# Designing a minibinder for an Rrf2 family protein

The target is a bacterial protein of the Rrf2 family. Its site combines helix, strand and loop residues, with charged side chains around an uncharged patch.

Target sequence: MQLTRFTDYALRTLTFLAVQPEDRLSTITEVADTFAISRNHVVKIVHQLGLKGYIETVRGKHGGIRLGCSAVSINLRDVVVDMENILCPAYCKSDNCRLAGGCRVQGILRKAMNAFLDVLGEYTLADAVRDPARLCHLLGLEPDDLLAVG

Starting binder, 67 residues: SRLAFLSPYVPADFLRRLERRLRRARRSPRRRERVLFPIRIVARHLERKNPEKAAEFAAYVRETLAQ

Here is the predicted structure of the unmutated complex.
């Protein structure tokens, strides 16, 4: 099982924002450049993350994006479910399958998906960026510009 | 802070900012809409950690926005 590219980029965007100083605003271009993702993809990702509250967009001359909530409050299961539901709403509604209610394979796959999601539910965005100095080094970000991540 | 009881689960400085945003949202429909985003996320987080505290948080939000 693998996450969609859209969900993967959403998680990368959130990790980037999580290691920034809390009040620092970042740009879509910074995120796109950091991960070598097209600007058009990051625009769409930021929009969807904003609709779900994971990102706050500040408009104006000094505007940008930042986390919309504390990283410790952002559960990885919730991010994946929110992003995958946007792309494939039926993934959470197995009853749309012609075999719904009678398919053993469907039952087994649903159990496997729930186990996958249960593991993600044990972790927050804060857990994913536990060593922010190491992560910033790998991303080519200046450590002095990254105040302590909570 | 009325939200200090949540500090084991959510950073205290974020709670102070959230509290301030909630009070400002009482008179602004735009601010009310925007503050509900982080509230949803915090509520889901609390439900996982301590459902009783999640209920207390929800009650506080409703009370504050009703004033």
């Amino acid at each position: 099982m693998q996450l969609t590219r859209f969900t993967d980029y959403a998680l990368r965007t959130l990790t980037f924002l999580a290691v920034q100083p809390e009040d620092r605003l970042s740009t879509i271009t910074e995120v796109a450049d950091t991960f070598a993702i097209s600007r058009n993809h990051v625009v769409k990702i930021v929009h969807q993350l904003g609709l779900k509250g994971y990102i706050e967009t500040v408009r104006g001359k000094h505007g940008g994006i930042r986390l919309g909530c504390s990283a410790v409050s952002i559960n990885l299961r919730d991010v994946v479910v929110d992003m995958e539901n946007i792309l494939c709403p039926a993934y959470c509604k197995s009853d749309n399958c012609r075999l719904a209610g009678g398919c053993r394979v469907q039952g087994i796959l649903r159990k496997a998906m729930n186990a996958f999601l249960d593991v993600l539910g044990e972790y927050t965005l804060a857990d994913a960026v536990r060593d922010p100095a190491r992560l910033c080094h790998l991303l080519g970000l200046e450590p002095d510009d990254l105040l302590a991540v909570g | 802070s009325r939200l200090a009881f949540l500090s084991p689960y959510v950073p205290a400085d974020f709670l102070r900012r959230l509290e301030r945003r909630l009070r400002r949202a009482r008179r602004s429909p735009r601010r009310r809409e925007r503050v509900l985003f982080p509230i949803r996320i915090v509520a889901r987080h609390l439900e996982r950690k301590n459902p009783e505290k999640a209920a207390e948080f929800a009650a506080y939000v409703r009370e504050t926005l009703a004033q």

Every structure and binding effect described here is computed rather than measured. Replaced residues always belong to the binder, and each variant is made from, and compared with, the best design so far.

## The binder's helices

Q: Phe14 rests against target Cys69 and Ser70, while Arg48 touches target Asn75 and pairs with Asp78. What follows from Phe14 to Tyr with Arg48 to Ala?

A: The predicted effect is strongly negative, and no reliable complex emerges. Losing the salt bridge may matter, but the replacements cannot be judged separately.

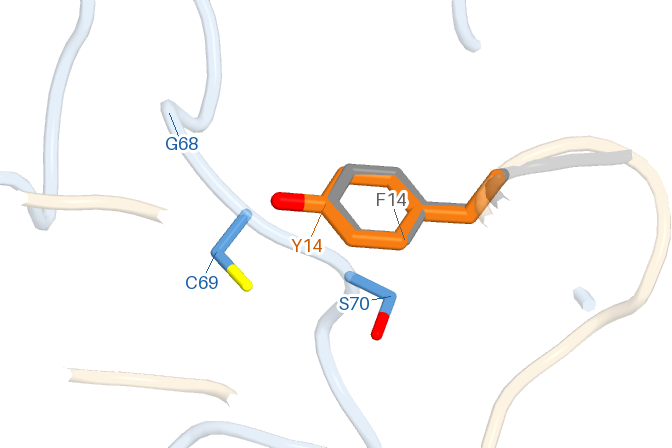
Phe14 to Tyr overlaid on the earlier pose, old side chain gray and new orange, with target Gly68, Cys69 and Ser70 blue. Each close-up shows one of several predicted models, with close polar atoms joined by dashes; only those that persist from model to model count as bonds in the text.

Q: What if Phe14 to Ser alone removes the ring lying against target Cys69 and Ser70?

A: This is computed to be favorable and is kept. Ser14 hydrogen-bonds to target Glu22, and binder Arg21 gains a salt bridge with target Glu56. A small polar residue may let the first helix settle better.

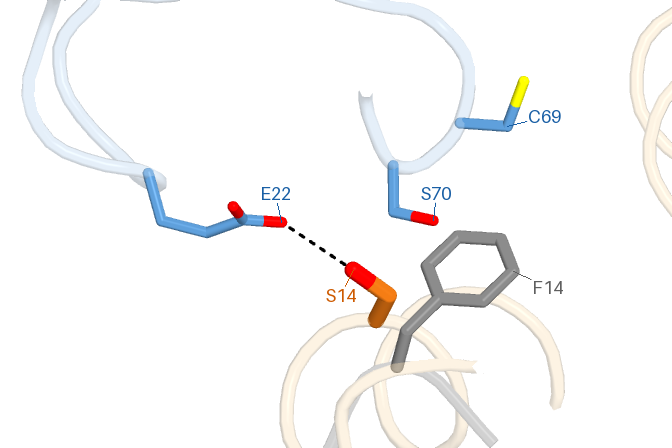
Phe14 to Ser, with target Glu22, Cys69 and Ser70.

Q: Arg23 has no lasting partner, and Phe37 lies against target Leu51 and Lys52. How does Arg23 to Ala with Phe37 to Arg fare?

A: The variant outperforms in silico, and both replacements carry forward. Arg37 retains the packing and hydrogen-bonds to the Leu51 backbone. Binder Pro38 now meets target Gly53 and Gly68, and binder Val42 meets target Cys69. Arg37 plausibly contributes, though its effect is not isolated.

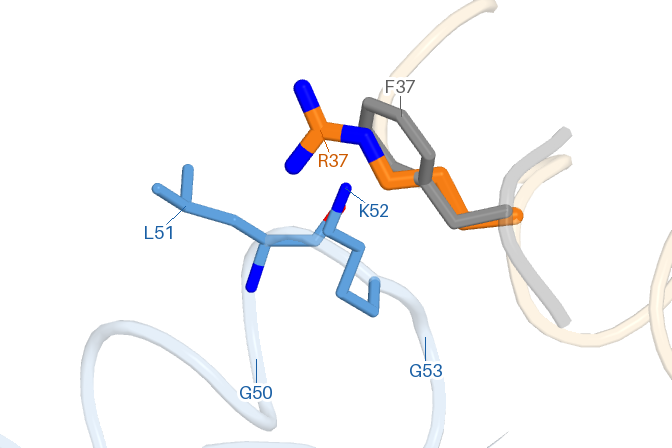
Phe37 to Arg, with target Gly50 through Gly53.

Q: Binder Lys53, in the third helix, makes no consistent target contact. Does Lys53 to Val matter?

A: It is predicted to be helpful and stays. Binder Arg44 gains a salt bridge with target Asp82, while binder Ile41 loses target Ser73. Any influence is presumably indirect.

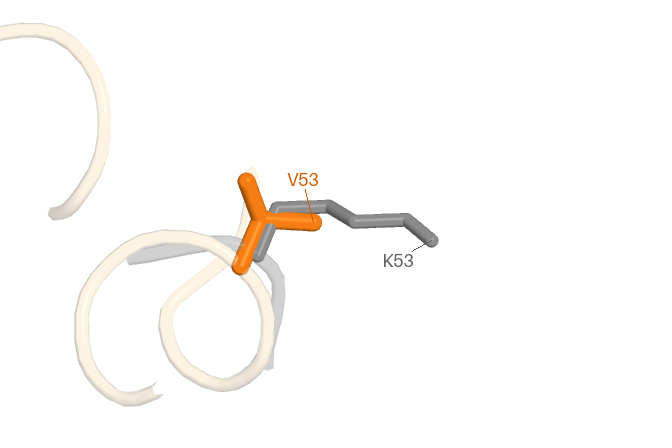
Lys53 to Val, with no target residue nearby.

## The central patch and its surroundings

Q: Ile41 nestles among target Gly53, Tyr54, Cys69 and Ile74. What does Ile41 to Arg do?

A: It is expected to reduce affinity sharply. Arg41 hydrogen-bonds to target Tyr54 and the Lys52 backbone and pairs with Asp78 and Asp82, but loses Ile74. Binder Arg44 also loses Asp82. New polar bonds apparently cannot replace a snug hydrophobic fit.

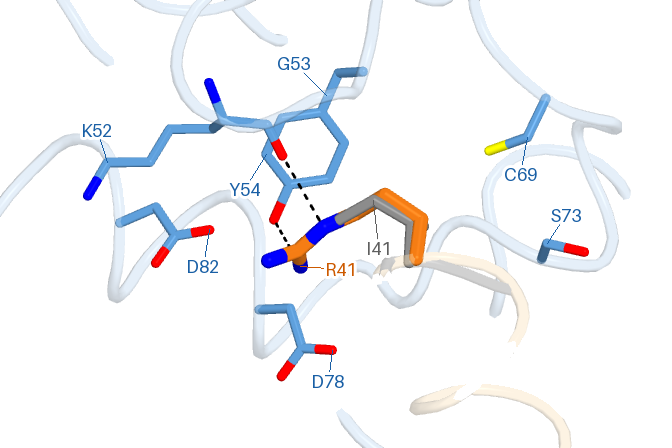
Ile41 to Arg, with target Lys52, Tyr54, Asp78 and Asp82.

Q: Ser7, Ile39 and Arg62 lack regular target partners. What comes of Ser7 to Glu, Ile39 to Val and Arg62 to Glu?

A: The combination is predicted to be harmless but offers no clear gain, so it is not kept. The new side chains likewise stay out of the interface.

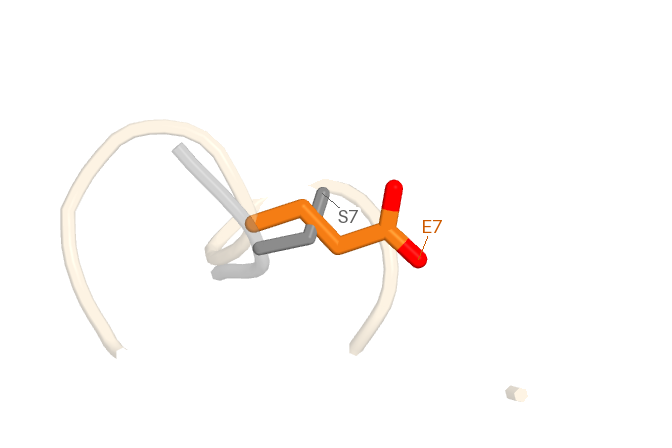
Ser7 to Glu, with no target residue nearby.

Q: Asp13 touches target Glu22, whereas Leu6 and Ile39 have no stable target contact. What about Leu6 to Ala, Asp13 to Ala and Ile39 to Val?

A: The predicted effect is positive, and all three are retained. Ala13 only grazes Glu22. Binder Ile41 regains target Ser73, although binder Arg17 and Pro38 lose contacts. Removing an acid beside Glu22 may ease repulsion, but no single replacement can be credited.

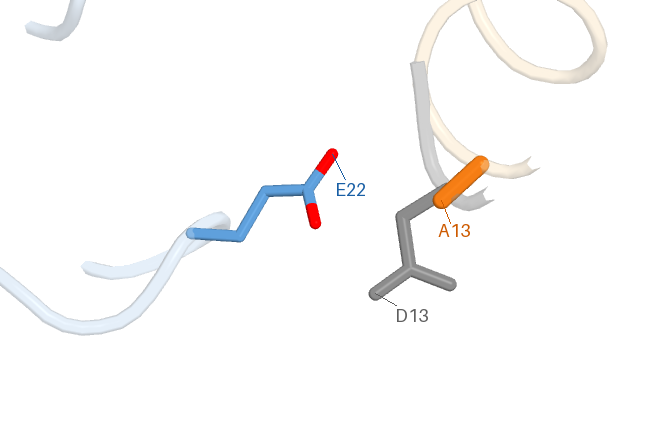
Asp13 to Ala, with target Glu22.

Q: Ile41 now contacts target Gly53, Tyr54, Cys69, Ser73 and Ile74. How does Ile41 to Leu compare?

A: It underperforms badly in silico. Leu41 misses Ser73 and Ile74, suggesting that the position of the side chain's branch matters even at equal size.

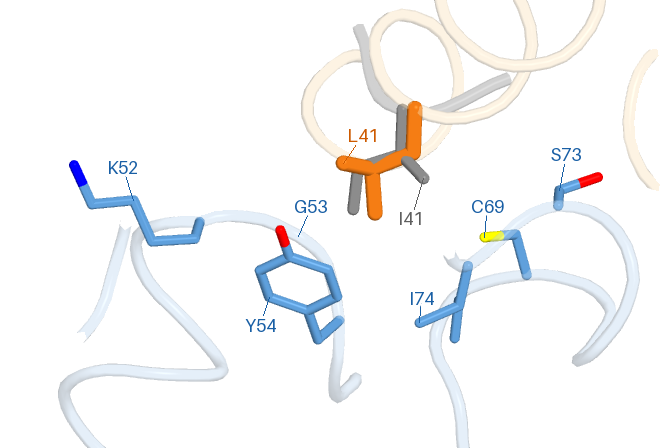
Ile41 to Leu, with target Tyr54, Cys69, Ser73 and Ile74.

Q: Arg17 sits near the like-charged target Arg66. What happens with Arg17 to Trp?

A: The replacement is computed to be highly unfavorable, leaving the binder's placement uncertain. A bulky, rigid ring may fit poorly where flexible arginine is tolerated.

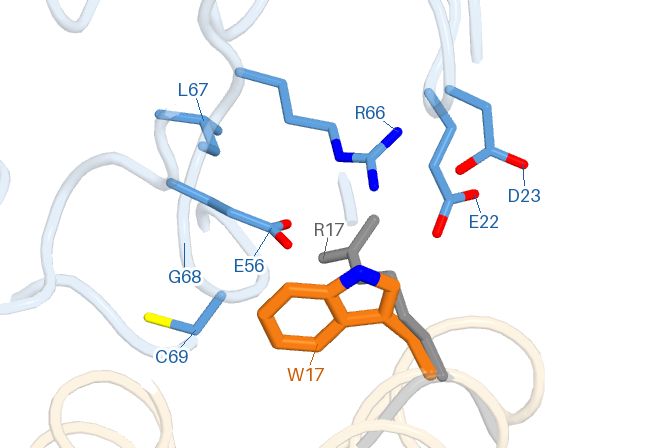
Arg17 to Trp overlaid on the earlier pose, with target Glu22, Arg66 and Leu67.

Q: Ile41 spans the target patch from Gly53 and Tyr54 across to Ile74. What is the effect of Ile41 to Val?

A: It is predicted to be very harmful, with no dependable binding arrangement. Valine keeps isoleucine's branching but is a carbon shorter, so reach probably matters too.

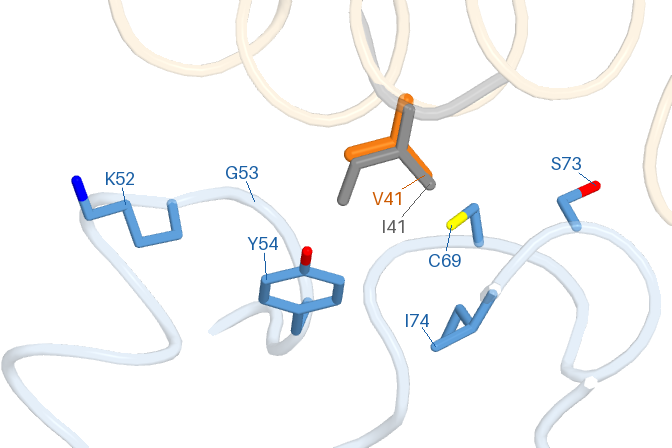
Ile41 to Val overlaid on the earlier pose, with target Gly53, Tyr54, Cys69 and Ile74.

Q: Arg34 lies near target Arg59, Ile41 covers the central patch, and His45 touches target Val72 and Ser73. How do Arg34 to Glu, Ile41 to Gln and His45 to Ser fare together?

A: They are expected to reduce affinity greatly, and the binder finds no convincing position. A polar residue at 41 is a likely cause, though the other replacements may contribute.

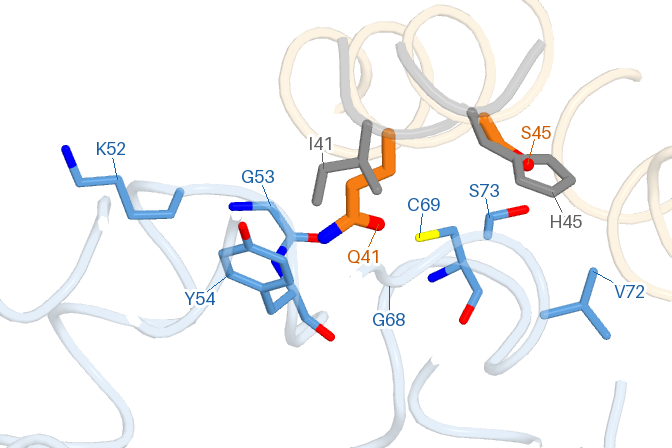
Ile41 to Gln and His45 to Ser overlaid on the earlier pose, with target Tyr54, Val72 and Ser73.

## Around the binder's first loop

Q: Ser14 lightly brushes target Glu22 and Ser70. What does Ser14 to Tyr bring?

A: The variant underperforms in silico, although Tyr14 contacts target Cys69 and hydrogen-bonds to the Gly68 backbone. As the comparison with phenylalanine also suggests, this position seems to prefer a small residue to a ring.

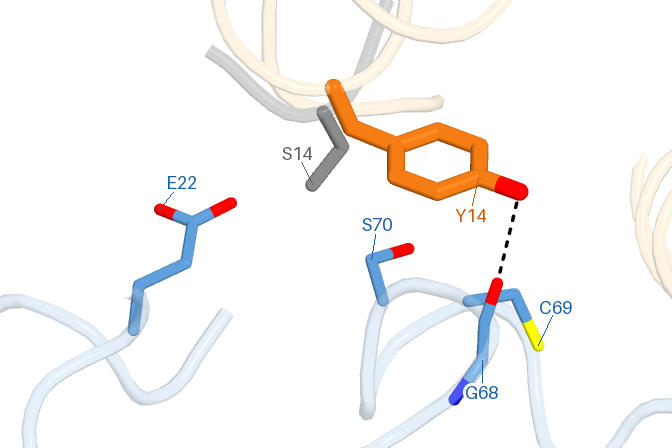
Ser14 to Tyr, with target Glu22, Gly68, Cys69 and Ser70.

Q: Tyr9 skims target Val72, Ala13 skims Glu22, and Arg48 engages Asn75 and Asp78. What follows from Tyr9 to Trp, Ala13 to Ser and Arg48 to Lys?

A: The predicted effect is strongly negative. Trp9 still skims Val72 and Ser13 hydrogen-bonds to Glu22, but Lys48 loses the salt bridge. Arginine's longer reach may be needed, although this variant does not isolate it.

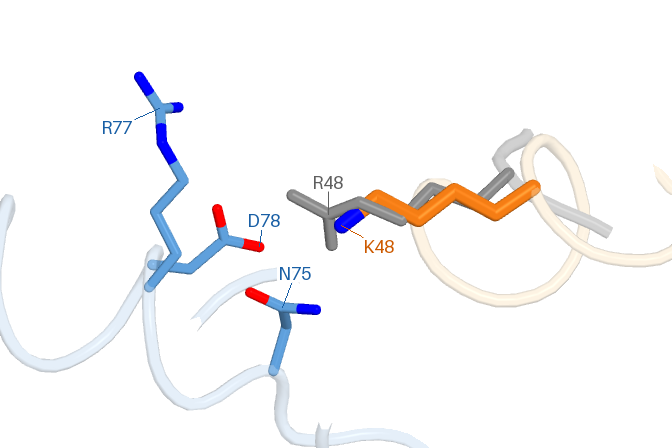
Arg48 to Lys, with target Asn75, Arg77 and Asp78.

Q: Tyr9 makes only glancing contact with target Val72. What about Tyr9 to Gln alone?

A: It is computed to be very unfavorable. Gln9 touches Val72 just as lightly, so the contacts do not explain the loss.

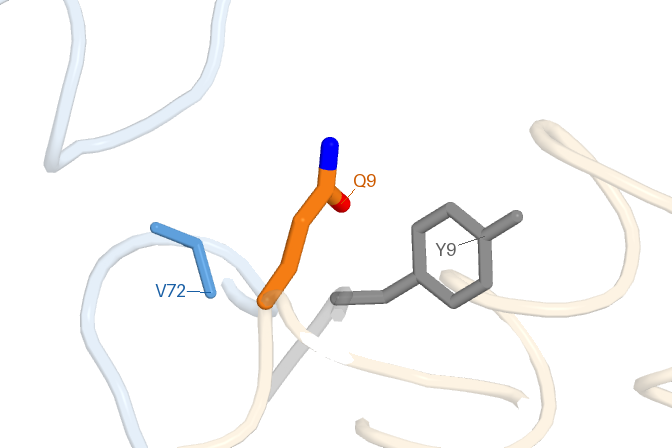
Tyr9 to Gln near target Val72, with the old binder overlaid on the new pose.

Q: Val10 grazes target Ser70 and Ser73. How does Val10 to Thr perform?

A: It underperforms by a wide margin in silico. Thr10 grazes only Ser73, which binder Ile41 no longer rests against. Adding a hydroxyl may disturb how the loop sits.

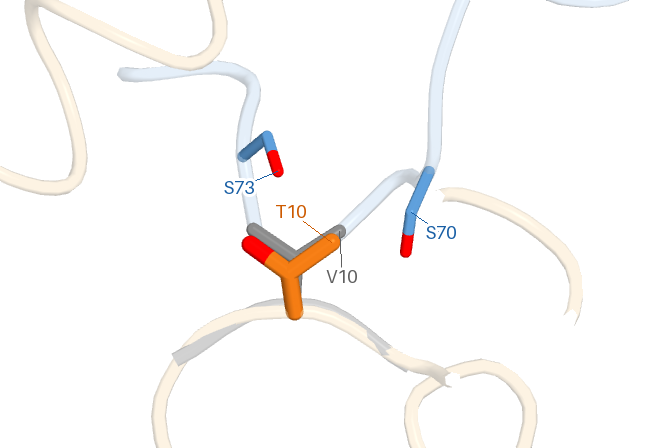
Val10 to Thr, with target Ser70 and Ser73.

Q: Tyr9 brushes target Val72, Pro11 lies against Ser70 and Val72, and Arg44 pairs with Asp78 and Asp82. What do Tyr9 to Phe, Pro11 to Tyr and Arg44 to Tyr do?

A: Together they are predicted to be severely harmful, and no trustworthy complex results. Lost proline packing, lost charge pairing or both could be responsible.

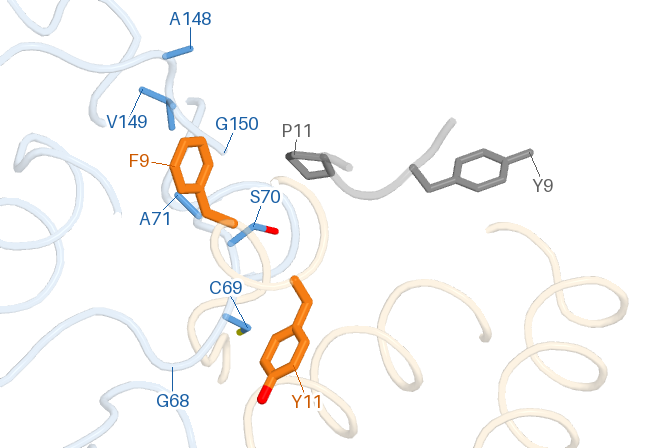
Tyr9 to Phe and Pro11 to Tyr overlaid on the earlier pose, with target Cys69, Ser70 and Ala71.

Q: Val10 just reaches target Ser70 and Ser73, and Ala55 has no regular partner. What comes of Val10 to Pro with Ala55 to Arg?

A: The pair is expected to reduce affinity sharply, and the binding geometry is unresolved. Proline may distort the loop, but Arg55 cannot be ruled out.

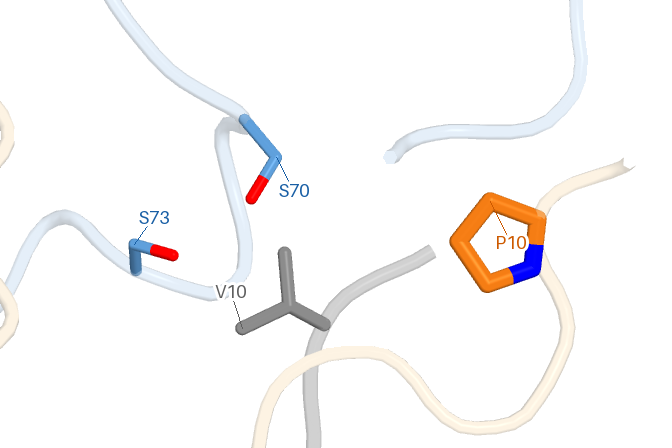
Val10 to Pro overlaid on the earlier pose, with target Ser70 and Ser73.

## The charged rim

Q: Arg17 neighbors target Arg66, Arg30 has no lasting partner, and Arg37 leans on target Leu51. What happens with Arg17 to Thr, Arg30 to Ala and Arg37 to Thr?

A: The predicted effect is large and negative. Thr17 scarcely reaches target Glu22, and Thr37 only skims Leu51, Lys52 and Gly53. Threonine may be too short, though the individual effects are unknown.

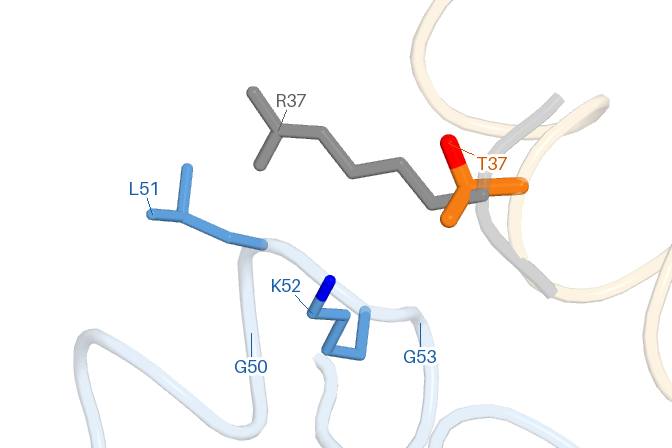
Arg37 to Thr, with target Gly50 through Gly53.

Q: Arg44 forms salt bridges with target Asp78 and Asp82. How does Arg44 to Met fare?

A: It is computed to be strongly unfavorable. Met44 merely brushes Asp78. Methionine is long but neutral, so positive charge appears important beside these acids.

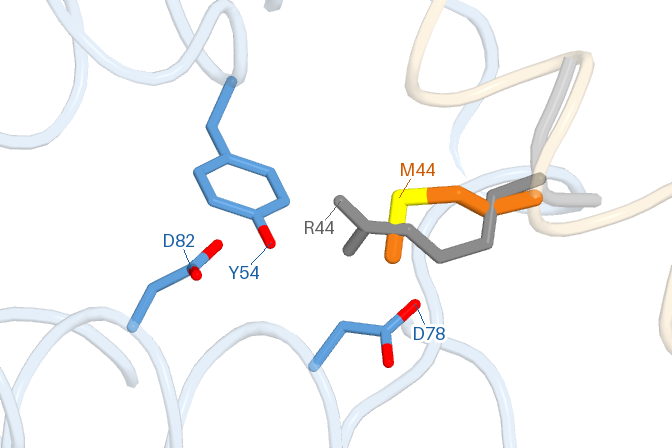
Arg44 to Met, with target Tyr54, Asp78 and Asp82.

## The whole interface

The overall best design comes from the seventh variant and far outperforms the start in silico. It carries Leu6 to Ala, Asp13 to Ala, Phe14 to Ser, Arg23 to Ala, Phe37 to Arg, Ile39 to Val and Lys53 to Val.

Final sequence: SRLAFASPYVPAASLRRLERRLARARRSPRRRERVLRPVRIVARHLERKNPEVAAEFAAYVRETLAQ

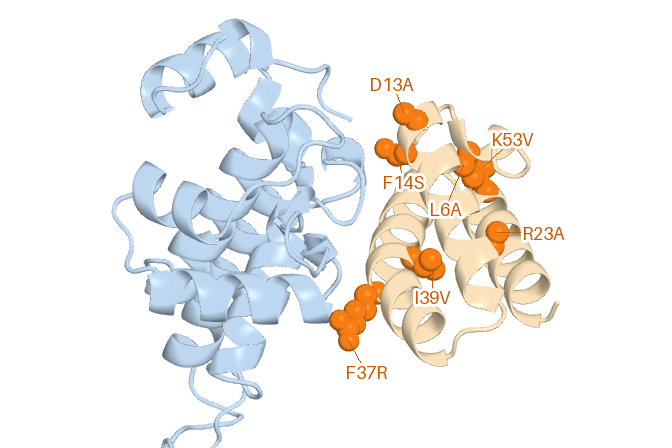
The final complex, target pale blue and binder pale orange, with side chains that differ from the start as orange spheres.

The predictions favor isoleucine at binder position 41, fitted against target Gly53, Tyr54, Cys69, Ser73 and Ile74; even leucine and valine fall far short. Nearby, they favor Arg44 facing target Asp78 and Asp82, and probably Arg48 facing Asn75 and Asp78. Binder Pro11 and His45 cover the target loop around Val72, while binder Arg21 and Arg37 reach target Glu56 and Leu51, respectively.

They also favor small, polar serine at binder position 14 and, less certainly, alanine at 13. They argue against aromatic rings at 14, tryptophan at 17, a neutral residue at 44, and disturbing Tyr9 or Val10 despite their light contacts. Above all, they favor preserving the central fit and its neighboring salt bridges over adding new bonds at their expense.